# Swapping side chains in an antibody against a Trm112 family protein

The target was a Trm112 family protein from Pseudomonadota.

Target sequence: MDTKHLDMIVCPVTKSPLQHLDSERLAQMNTAIDAGGVHNHAEQSVSESLGEALVTHDGRVIYPIVDGIPILLEEESIDWNQIVE

Starting antibody Fv, with VH and VL each numbered sequentially: VH: EVQLVESGPALVKPTQTLTLTCSFSGFSLEGSMTITSWIRQPPGKALEWLALIWTYGDIDYITYSSSLKTRLTISKDTSKSQVVLTMTNMDPVDTATYYCARKELNIKSRKYTFALWGRGTLVTVSS VL: QPVLTQPPSASGTPGQRVTISCSGSSSNTELRSVSWYQQVPGTAPKLLIYGNNKRPSGVPDRFSGSKSATSASLAISGLQSEDEADYYCAASEGDPALYRVFGGGTKLTVL

The predicted pose of the binder on its target:
Amino acid sequence: MDTKHLDMIVCPVTKSPLQHLDSERLAQMNTAIDAGGVHNHAEQSVSESLGEALVTHDGRVIYPIVDGIPILLEEESIDWNQIVE
Amino acid sequence: EVQLVESGPALVKPTQTLTLTCSFSGFSLEGSMTITSWIRQPPGKALEWLALIWTYGDIDYITYSSSLKTRLTISKDTSKSQVVLTMTNMDPVDTATYYCARKELNIKSRKYTFALWGRGTLVTVSS
Amino acid sequence: QPVLTQPPSASGTPGQRVTISCSGSSSNTELRSVSWYQQVPGTAPKLLIYGNNKRPSGVPDRFSGSKSATSASLAISGLQSEDEADYYCAASEGDPALYRVFGGGTKLTVL
Repeated sequence: MDTKHLDMIVCPVTKSPLQHLDSERLAQMNTAIDAGGVHNHAEQSVSESLGEALVTHDGRVIYPIVDGIPILLEEESIDWNQIVE
Repeated sequence: EVQLVESGPALVKPTQTLTLTCSFSGFSLEGSMTITSWIRQPPGKALEWLALIWTYGDIDYITYSSSLKTRLTISKDTSKSQVVLTMTNMDPVDTATYYCARKELNIKSRKYTFALWGRGTLVTVSS
Repeated sequence: QPVLTQPPSASGTPGQRVTISCSGSSSNTELRSVSWYQQVPGTAPKLLIYGNNKRPSGVPDRFSGSKSATSASLAISGLQSEDEADYYCAASEGDPALYRVFGGGTKLTVL
């Protein structure tokens, strides 16, 4: 059994700290989601806009937050490069 | 049907450790994220969040109230369908009804399939 | 211990629209992932709103939530006598937000 204390919110892959995705980038992501071209790491379409998200320090990997719960699963993560292209 | 039952002592003496158990009945959907929380409410006062454990498959994440984290431990026993809260060094100000609450989140739809609270259990801390 | 700010009471008459506000523990604190709970006295709380504005199945659409950066609001339209209850907001605070806090509660009276 693998149990993790969330004393610090970290990326499940790299173990590096995460930070909140700022409101400007969140809006850009949601515009792209509404346009229908965004996929998560498992190659599933992301169809609902996000109220909040976390991001790696390099700005590359996005994790959704749902009702205050970080979805710290690699398969649910979103690569930021989809948004800026 | 999903049901929640809190169990534990009704009376605890100051300095003792409180152990509360939240037991689930019914079946949970496979592949969903489950979130179990402990919340307390002193008589006539507001709700206070204590601890949360959320689970997806074999992975568990735990968070605690910032003000109480040194006194709290939350754990699960999957074989018994239970979540356990331990709170150390009880004081009369900790007298409250203690609730467990459980939600099941469909990750794809981002919607809860259920969100339920137990009926609560009153714990009185008195010498 | 941090507590979100809610008015201690609110009132309305049947059929009216009532709003209940919620704000962070300080005026500059951003609220994240707001939820609202209804508690009829003597019973356990019930989830009304999660994720700022989403309703779980079985909650009537006369309950709605909205949020700005530092405040949130629960609106109850078509007020009914059974809506008389205590209402609590809850949110995540901090950067990054690691834990949740409740508001102090609002006692809603239906006149």

All structures and binding changes here came from a model's predictions for each variant, not from measurements.

## Round 1: VH R110→P

VH R110, in CDR-H3, lay against target P64 and V66. Swapping it for proline brought a predicted loss, so the starting design remained the incumbent. Proline touched target E48 instead, and leaving the hydrophobic P64 and V66 probably accounted for the cost.

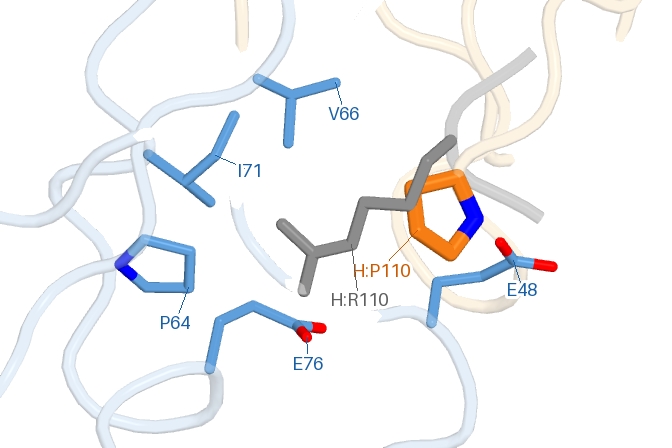
VH R110→P, with the old side chain in gray, the new one in orange, and target E48, P64, V66, I71 and E76 in blue. The close-ups each come from a single predicted structure, whose polar contacts are dashed; the text follows the consensus of the predictions, so the two can differ.

## Round 2: VH Y112→H

In CDR-H3, VH Y112 both rested against target D67 and hydrogen-bonded to it. Predicted binding held steady with histidine, and the swap was not kept. The smaller ring preserved the hydrogen bond but gave up the packing, suggesting that tyrosine's extra bulk mattered little.

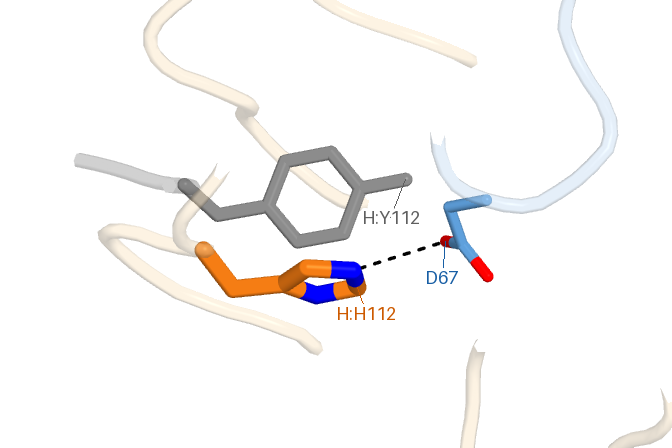
VH Y112→H beside target D67.

## Round 3: VL L98→A

VL L98, in CDR-L3, leaned on target I9. Trimming it to alanine made no appreciable difference to the prediction, and the incumbent stayed. Alanine only grazed target I9 and G68, so the leucine's hydrophobic contact seemed dispensable.

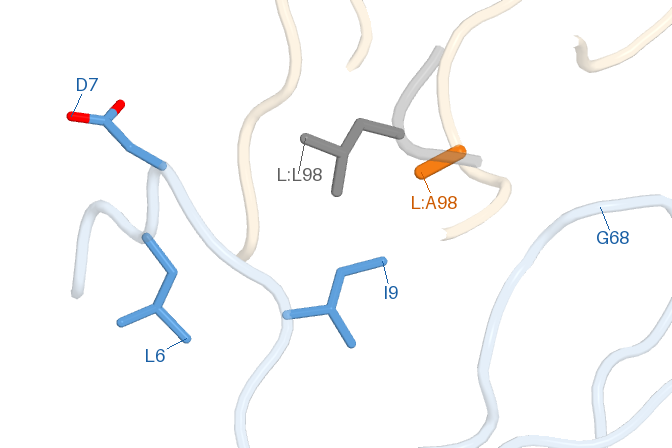
VL L98→A with target L6, D7, I9 and G68.

## Round 4: VH L52→A

VH L52, in CDR-H2, made only glancing contact with target I69. Alanine was predicted to be neutral and was not adopted. It had no consistent contact with the target, but the leucine had probably contributed little to begin with.

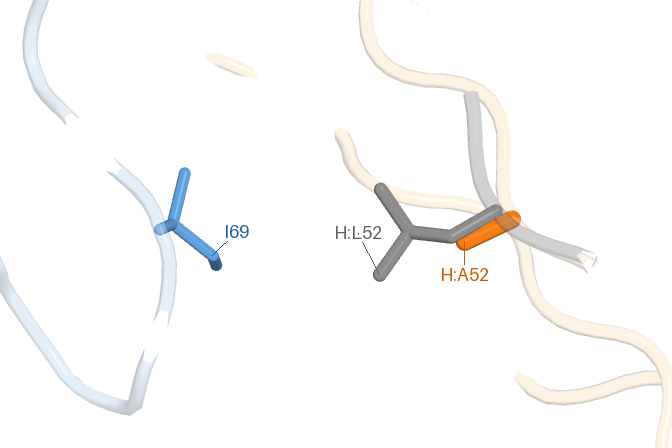
VH L52→A near target I69.

## Round 5: VH I107→L

VH I107 in CDR-H3 sat against E76, in a target helix. Its isomer leucine gave neither a predicted gain nor a loss, leaving the incumbent in place. Leucine kept that contact and also reached target I71, while VH R110 slipped off target V66 and some polar contacts disappeared. These changes may have cancelled out.

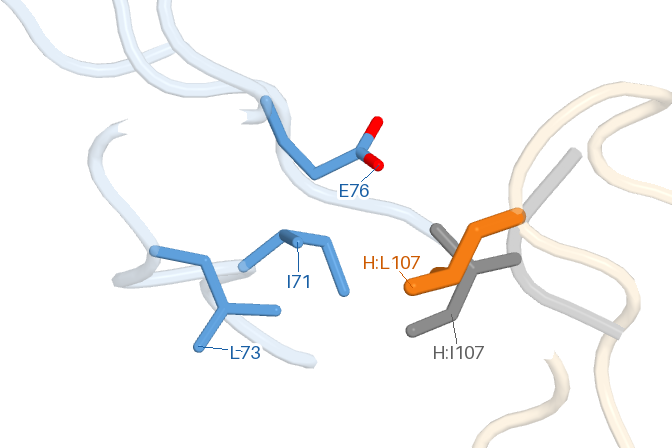
VH I107→L with target I71, L73 and E76.

## Round 6: VL R100→Y

VL R100, in CDR-L3, brushed target D67 and G68. The swap to tyrosine ended in a predicted loss and was dropped.

Tyrosine actually made closer contact, hydrogen-bonding to the backbone of both target residues and resting on G68. Removing a positive charge near the acidic D67 may have outweighed this, though the contacts alone did not explain the result.

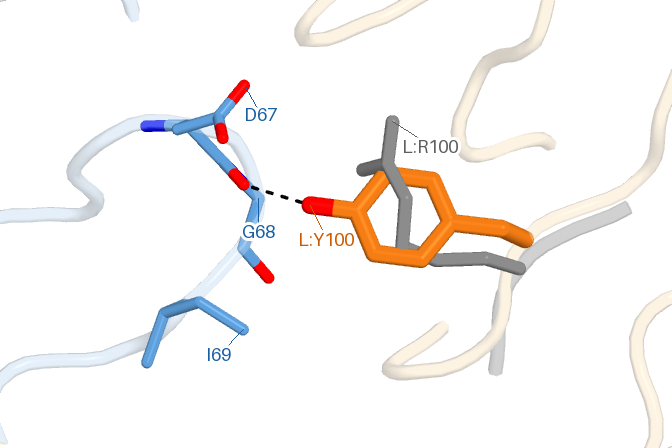
VL R100→Y beside target D67, G68 and I69.

## Round 7: VL L98→I

This round replaced VL L98, the CDR-L3 contact for target I9, with isoleucine. The prediction was essentially unchanged, and leucine stayed. Isoleucine spread across target L6, D7 and I9. Together with the alanine result, this suggested that the extent of packing here had little influence.

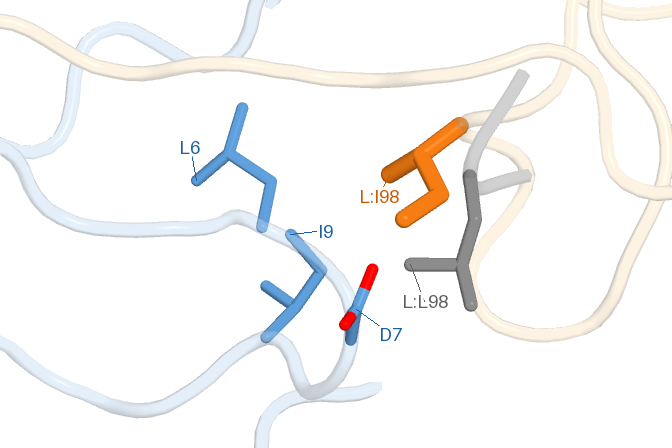
VL L98→I with target L6, D7 and I9.

## Round 8: VH R110→Y

VH R110, the CDR-H3 residue lying over target P64 and V66, was changed to tyrosine. The result was a predicted gain, and this variant became the incumbent.

Tyrosine retained those partners and added target E48 and L50. Nearby, VH K108 formed a hydrogen bond to target Q44 and a salt bridge with target E76. A broad aromatic ring probably covered this largely hydrophobic patch better than flexible arginine or compact proline, and the neighboring polar contacts may have helped.

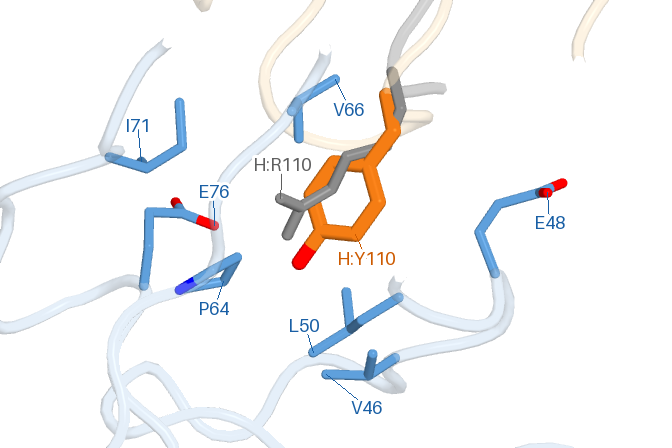
VH R110→Y among target residues including E48, L50, P64 and V66.

## Round 9: VL L98→Q

In the new incumbent, VL L98 of CDR-L3 touched target L6, D7 and I9. Glutamine left predicted binding about level and was not carried forward. Of those partners it kept only I9, and VH W54 lost its packing with target L6 and P70. The position apparently tolerated a polar side chain as well as small or branched ones.

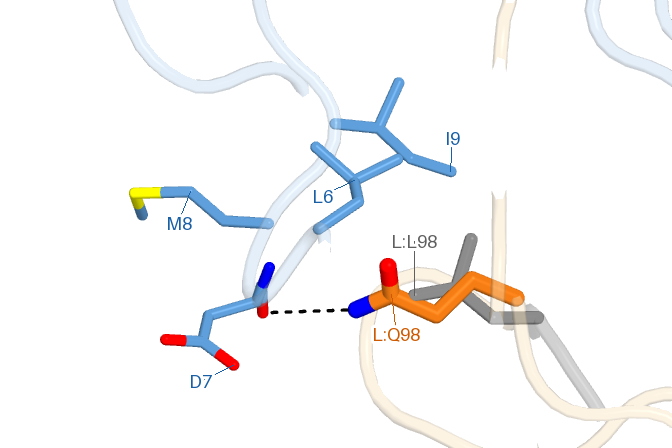
VL L98→Q with target L6, D7, M8 and I9.

## Round 10: VH S109→T

VH S109, in CDR-H3, just skimmed target E48. No clear predicted change followed from threonine, so the incumbent kept its serine. Threonine's contact with E48 was equally faint, and its added methyl group seemed to find nothing to grip.

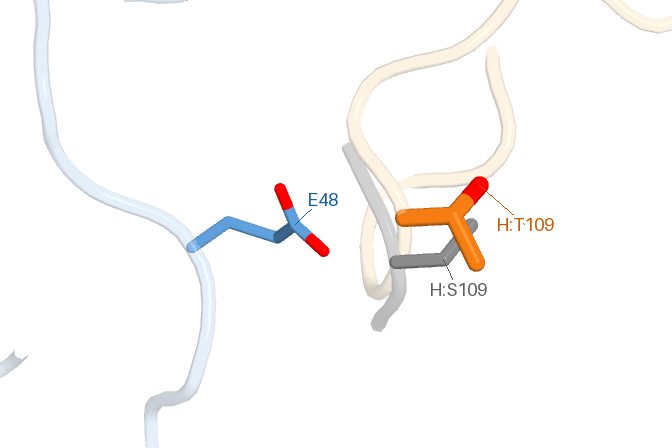
VH S109→T near target E48.

## Round 11: VH Y56→R

The ring of VH Y56, in CDR-H2, rested on target L73. Arginine came out even in the prediction and was set aside. It too lay against L73, where the hydrocarbon part of its side chain plausibly stood in for the ring.

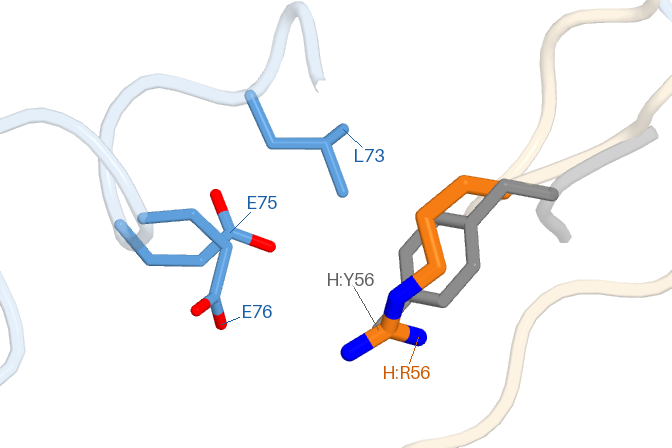
VH Y56→R with target L73, E75 and E76.

## Round 12: VH Y61→D

VH Y61, in CDR-H2, pressed against K4 and L6 near the target's N-terminus. Aspartate produced a predicted loss, and the incumbent stood.

The new side chain only brushed target M8. The binder shifted on the target, and the backbone hydrogen bonds from VH D58 and VH D60 to target D2 disappeared. A short, charged residue probably could not provide the surface that supported this stretch of the target.

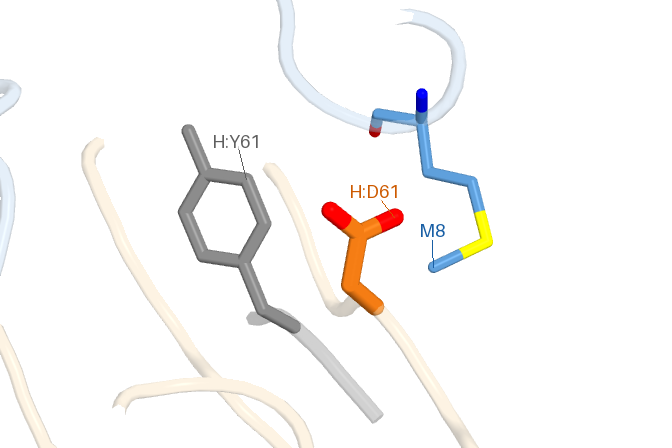
VH Y61→D near target M8, with the old binder superimposed on the new pose.

## Round 13: VL P96→S

VL P96, in CDR-L3, sat against target I9. With serine came a predicted gain, and the swap joined VH R110→Y in the incumbent.

Serine made only marginal contact with target H20, and other interactions vanished, including the hydrogen bond between the VL A97 backbone and H20. The contacts did not explain the gain. One possibility is that removing proline's backbone constraint let the loop settle more comfortably.

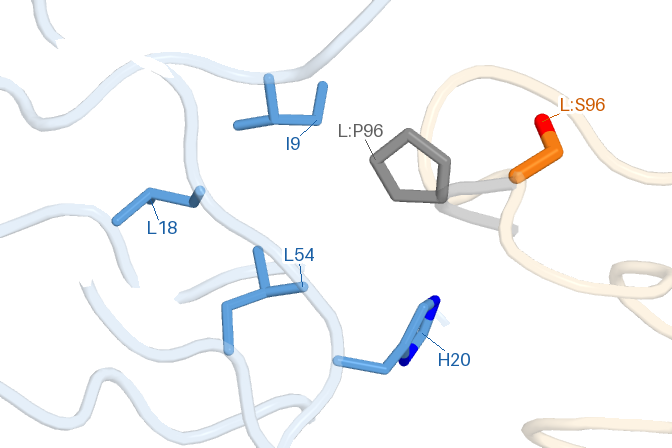
VL P96→S with target I9, L18, H20 and L54.

## Round 14: VH S109→T

VH S109 in CDR-H3, still only grazing target E48, was swapped for threonine in the current incumbent. This yielded a predicted gain, and the variant took over.

Threonine touched E48 just as lightly, and no contacts elsewhere changed to account for the result. Because the same swap had been neutral in round 10, its effect may have depended on VL P96→S, or partly reflected variation between predictions.

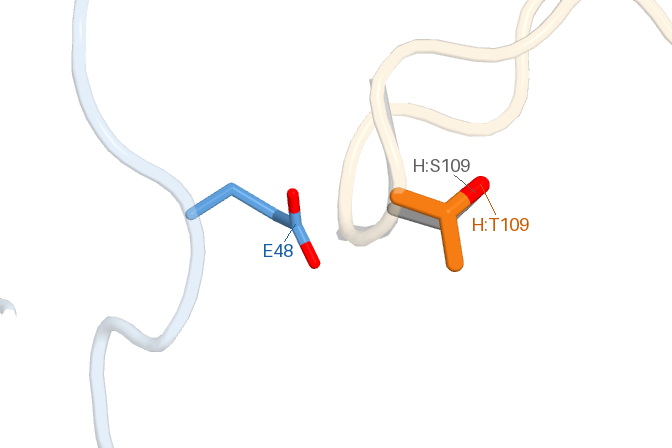
VH S109→T alongside target E48.

## Round 15: VH Y61→N

By now the target's N-terminus lay differently against CDR-H2, and VH Y61 was nestled among target M1, T3, I9, P70 and L72. Asparagine registered a predicted loss and was discarded.

It barely reached target L72. Backbone pairing of VH D60 and VH I62 with target M1 was lost, as was the hydrogen bond from VH W54 to the backbone of target P70. Since neutral asparagine and charged aspartate both fell short, the missing ring was a likelier cause than charge alone.

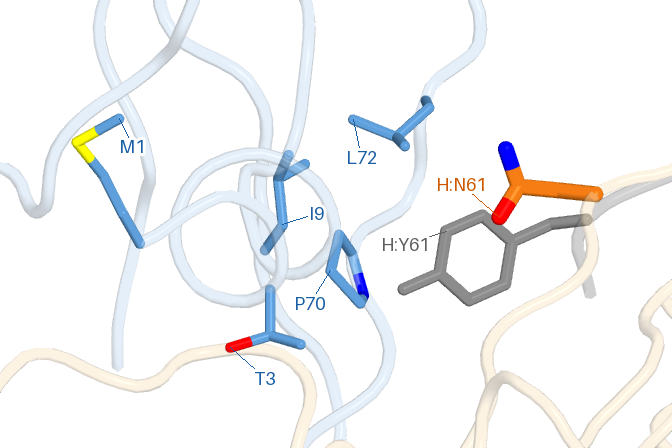
VH Y61→N with target M1, T3, I9, P70 and L72.

## Round 16: VH M33→P

VH M33, in CDR-H1, lay against target I71. Proline caused a large predicted loss, and the incumbent was retained.

Proline made no lasting contact with the target, and the binding pose moved. VH W54 and VH I59 came away from target L73, and VH W54 lost its hydrogen bond to the backbone of target P70. Besides removing a hydrophobic contact, proline may have distorted CDR-H1 and unsettled the neighboring CDR-H2.

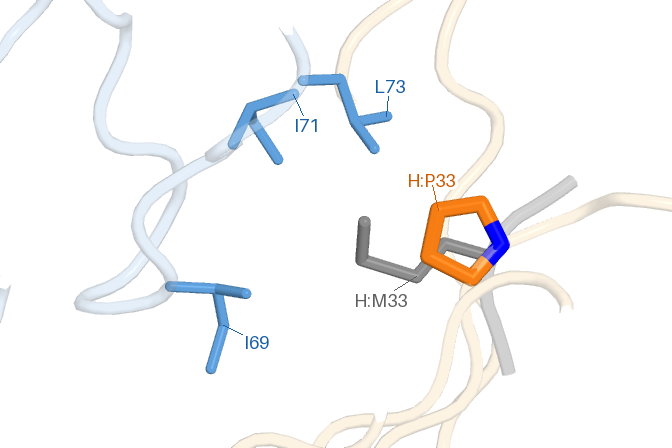
VH M33→P with target I69, I71 and L73.

## The resulting design

The best design was the incumbent from round 14, carrying VH S109→T/VH R110→Y/VL P96→S. Together, these swaps gave a large predicted gain over the start, with a confidently modelled interface.

Final sequence: VH: EVQLVESGPALVKPTQTLTLTCSFSGFSLEGSMTITSWIRQPPGKALEWLALIWTYGDIDYITYSSSLKTRLTISKDTSKSQVVLTMTNMDPVDTATYYCARKELNIKTYKYTFALWGRGTLVTVSS VL: QPVLTQPPSASGTPGQRVTISCSGSSSNTELRSVSWYQQVPGTAPKLLIYGNNKRPSGVPDRFSGSKSATSASLAISGLQSEDEADYYCAASEGDSALYRVFGGGTKLTVL

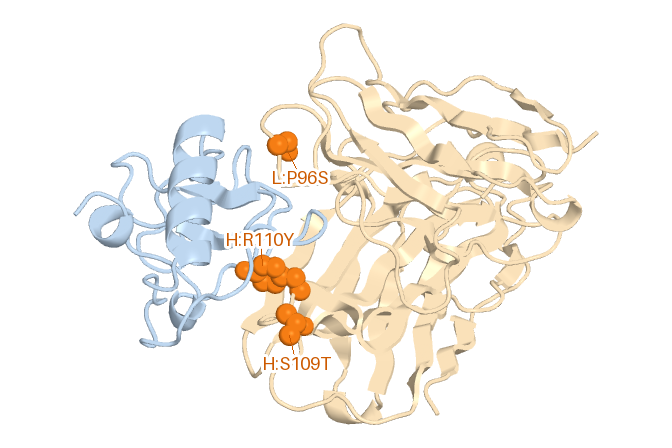
The final complex, with the target in pale blue, the binder in pale orange, and side chains that differ from the start as orange spheres.

## What this target wants from a binder

The predictions favored large side chains over the target's hydrophobic patches: tyrosine at VH 110 against target L50 and V66, tyrosine at VH 61 between the target's N-terminus and its P70 and L72, and methionine at VH 33 against target I71. VH W54 also covered this region, though it was never varied.

Around target D67, the models favored hydrogen-bonding and positive side chains: tyrosine or histidine at VH 112, and arginine over tyrosine at VL 100. The untested VH K103 and VH K108 supplied salt bridges to target D67 and E76, respectively.

At the edges, the predictions preferred serine at VL 96 and, with that in place, threonine at VH 109, for reasons the contacts left unclear. VL 98 accepted varied side chains, and VH 52, VH 56 and VH 107 each tolerated the swap tried.

The changes to avoid, by these predictions, were proline at VH 33 or VH 110, short polar residues at VH 61, and tyrosine at VL 100, despite the extra contacts it made.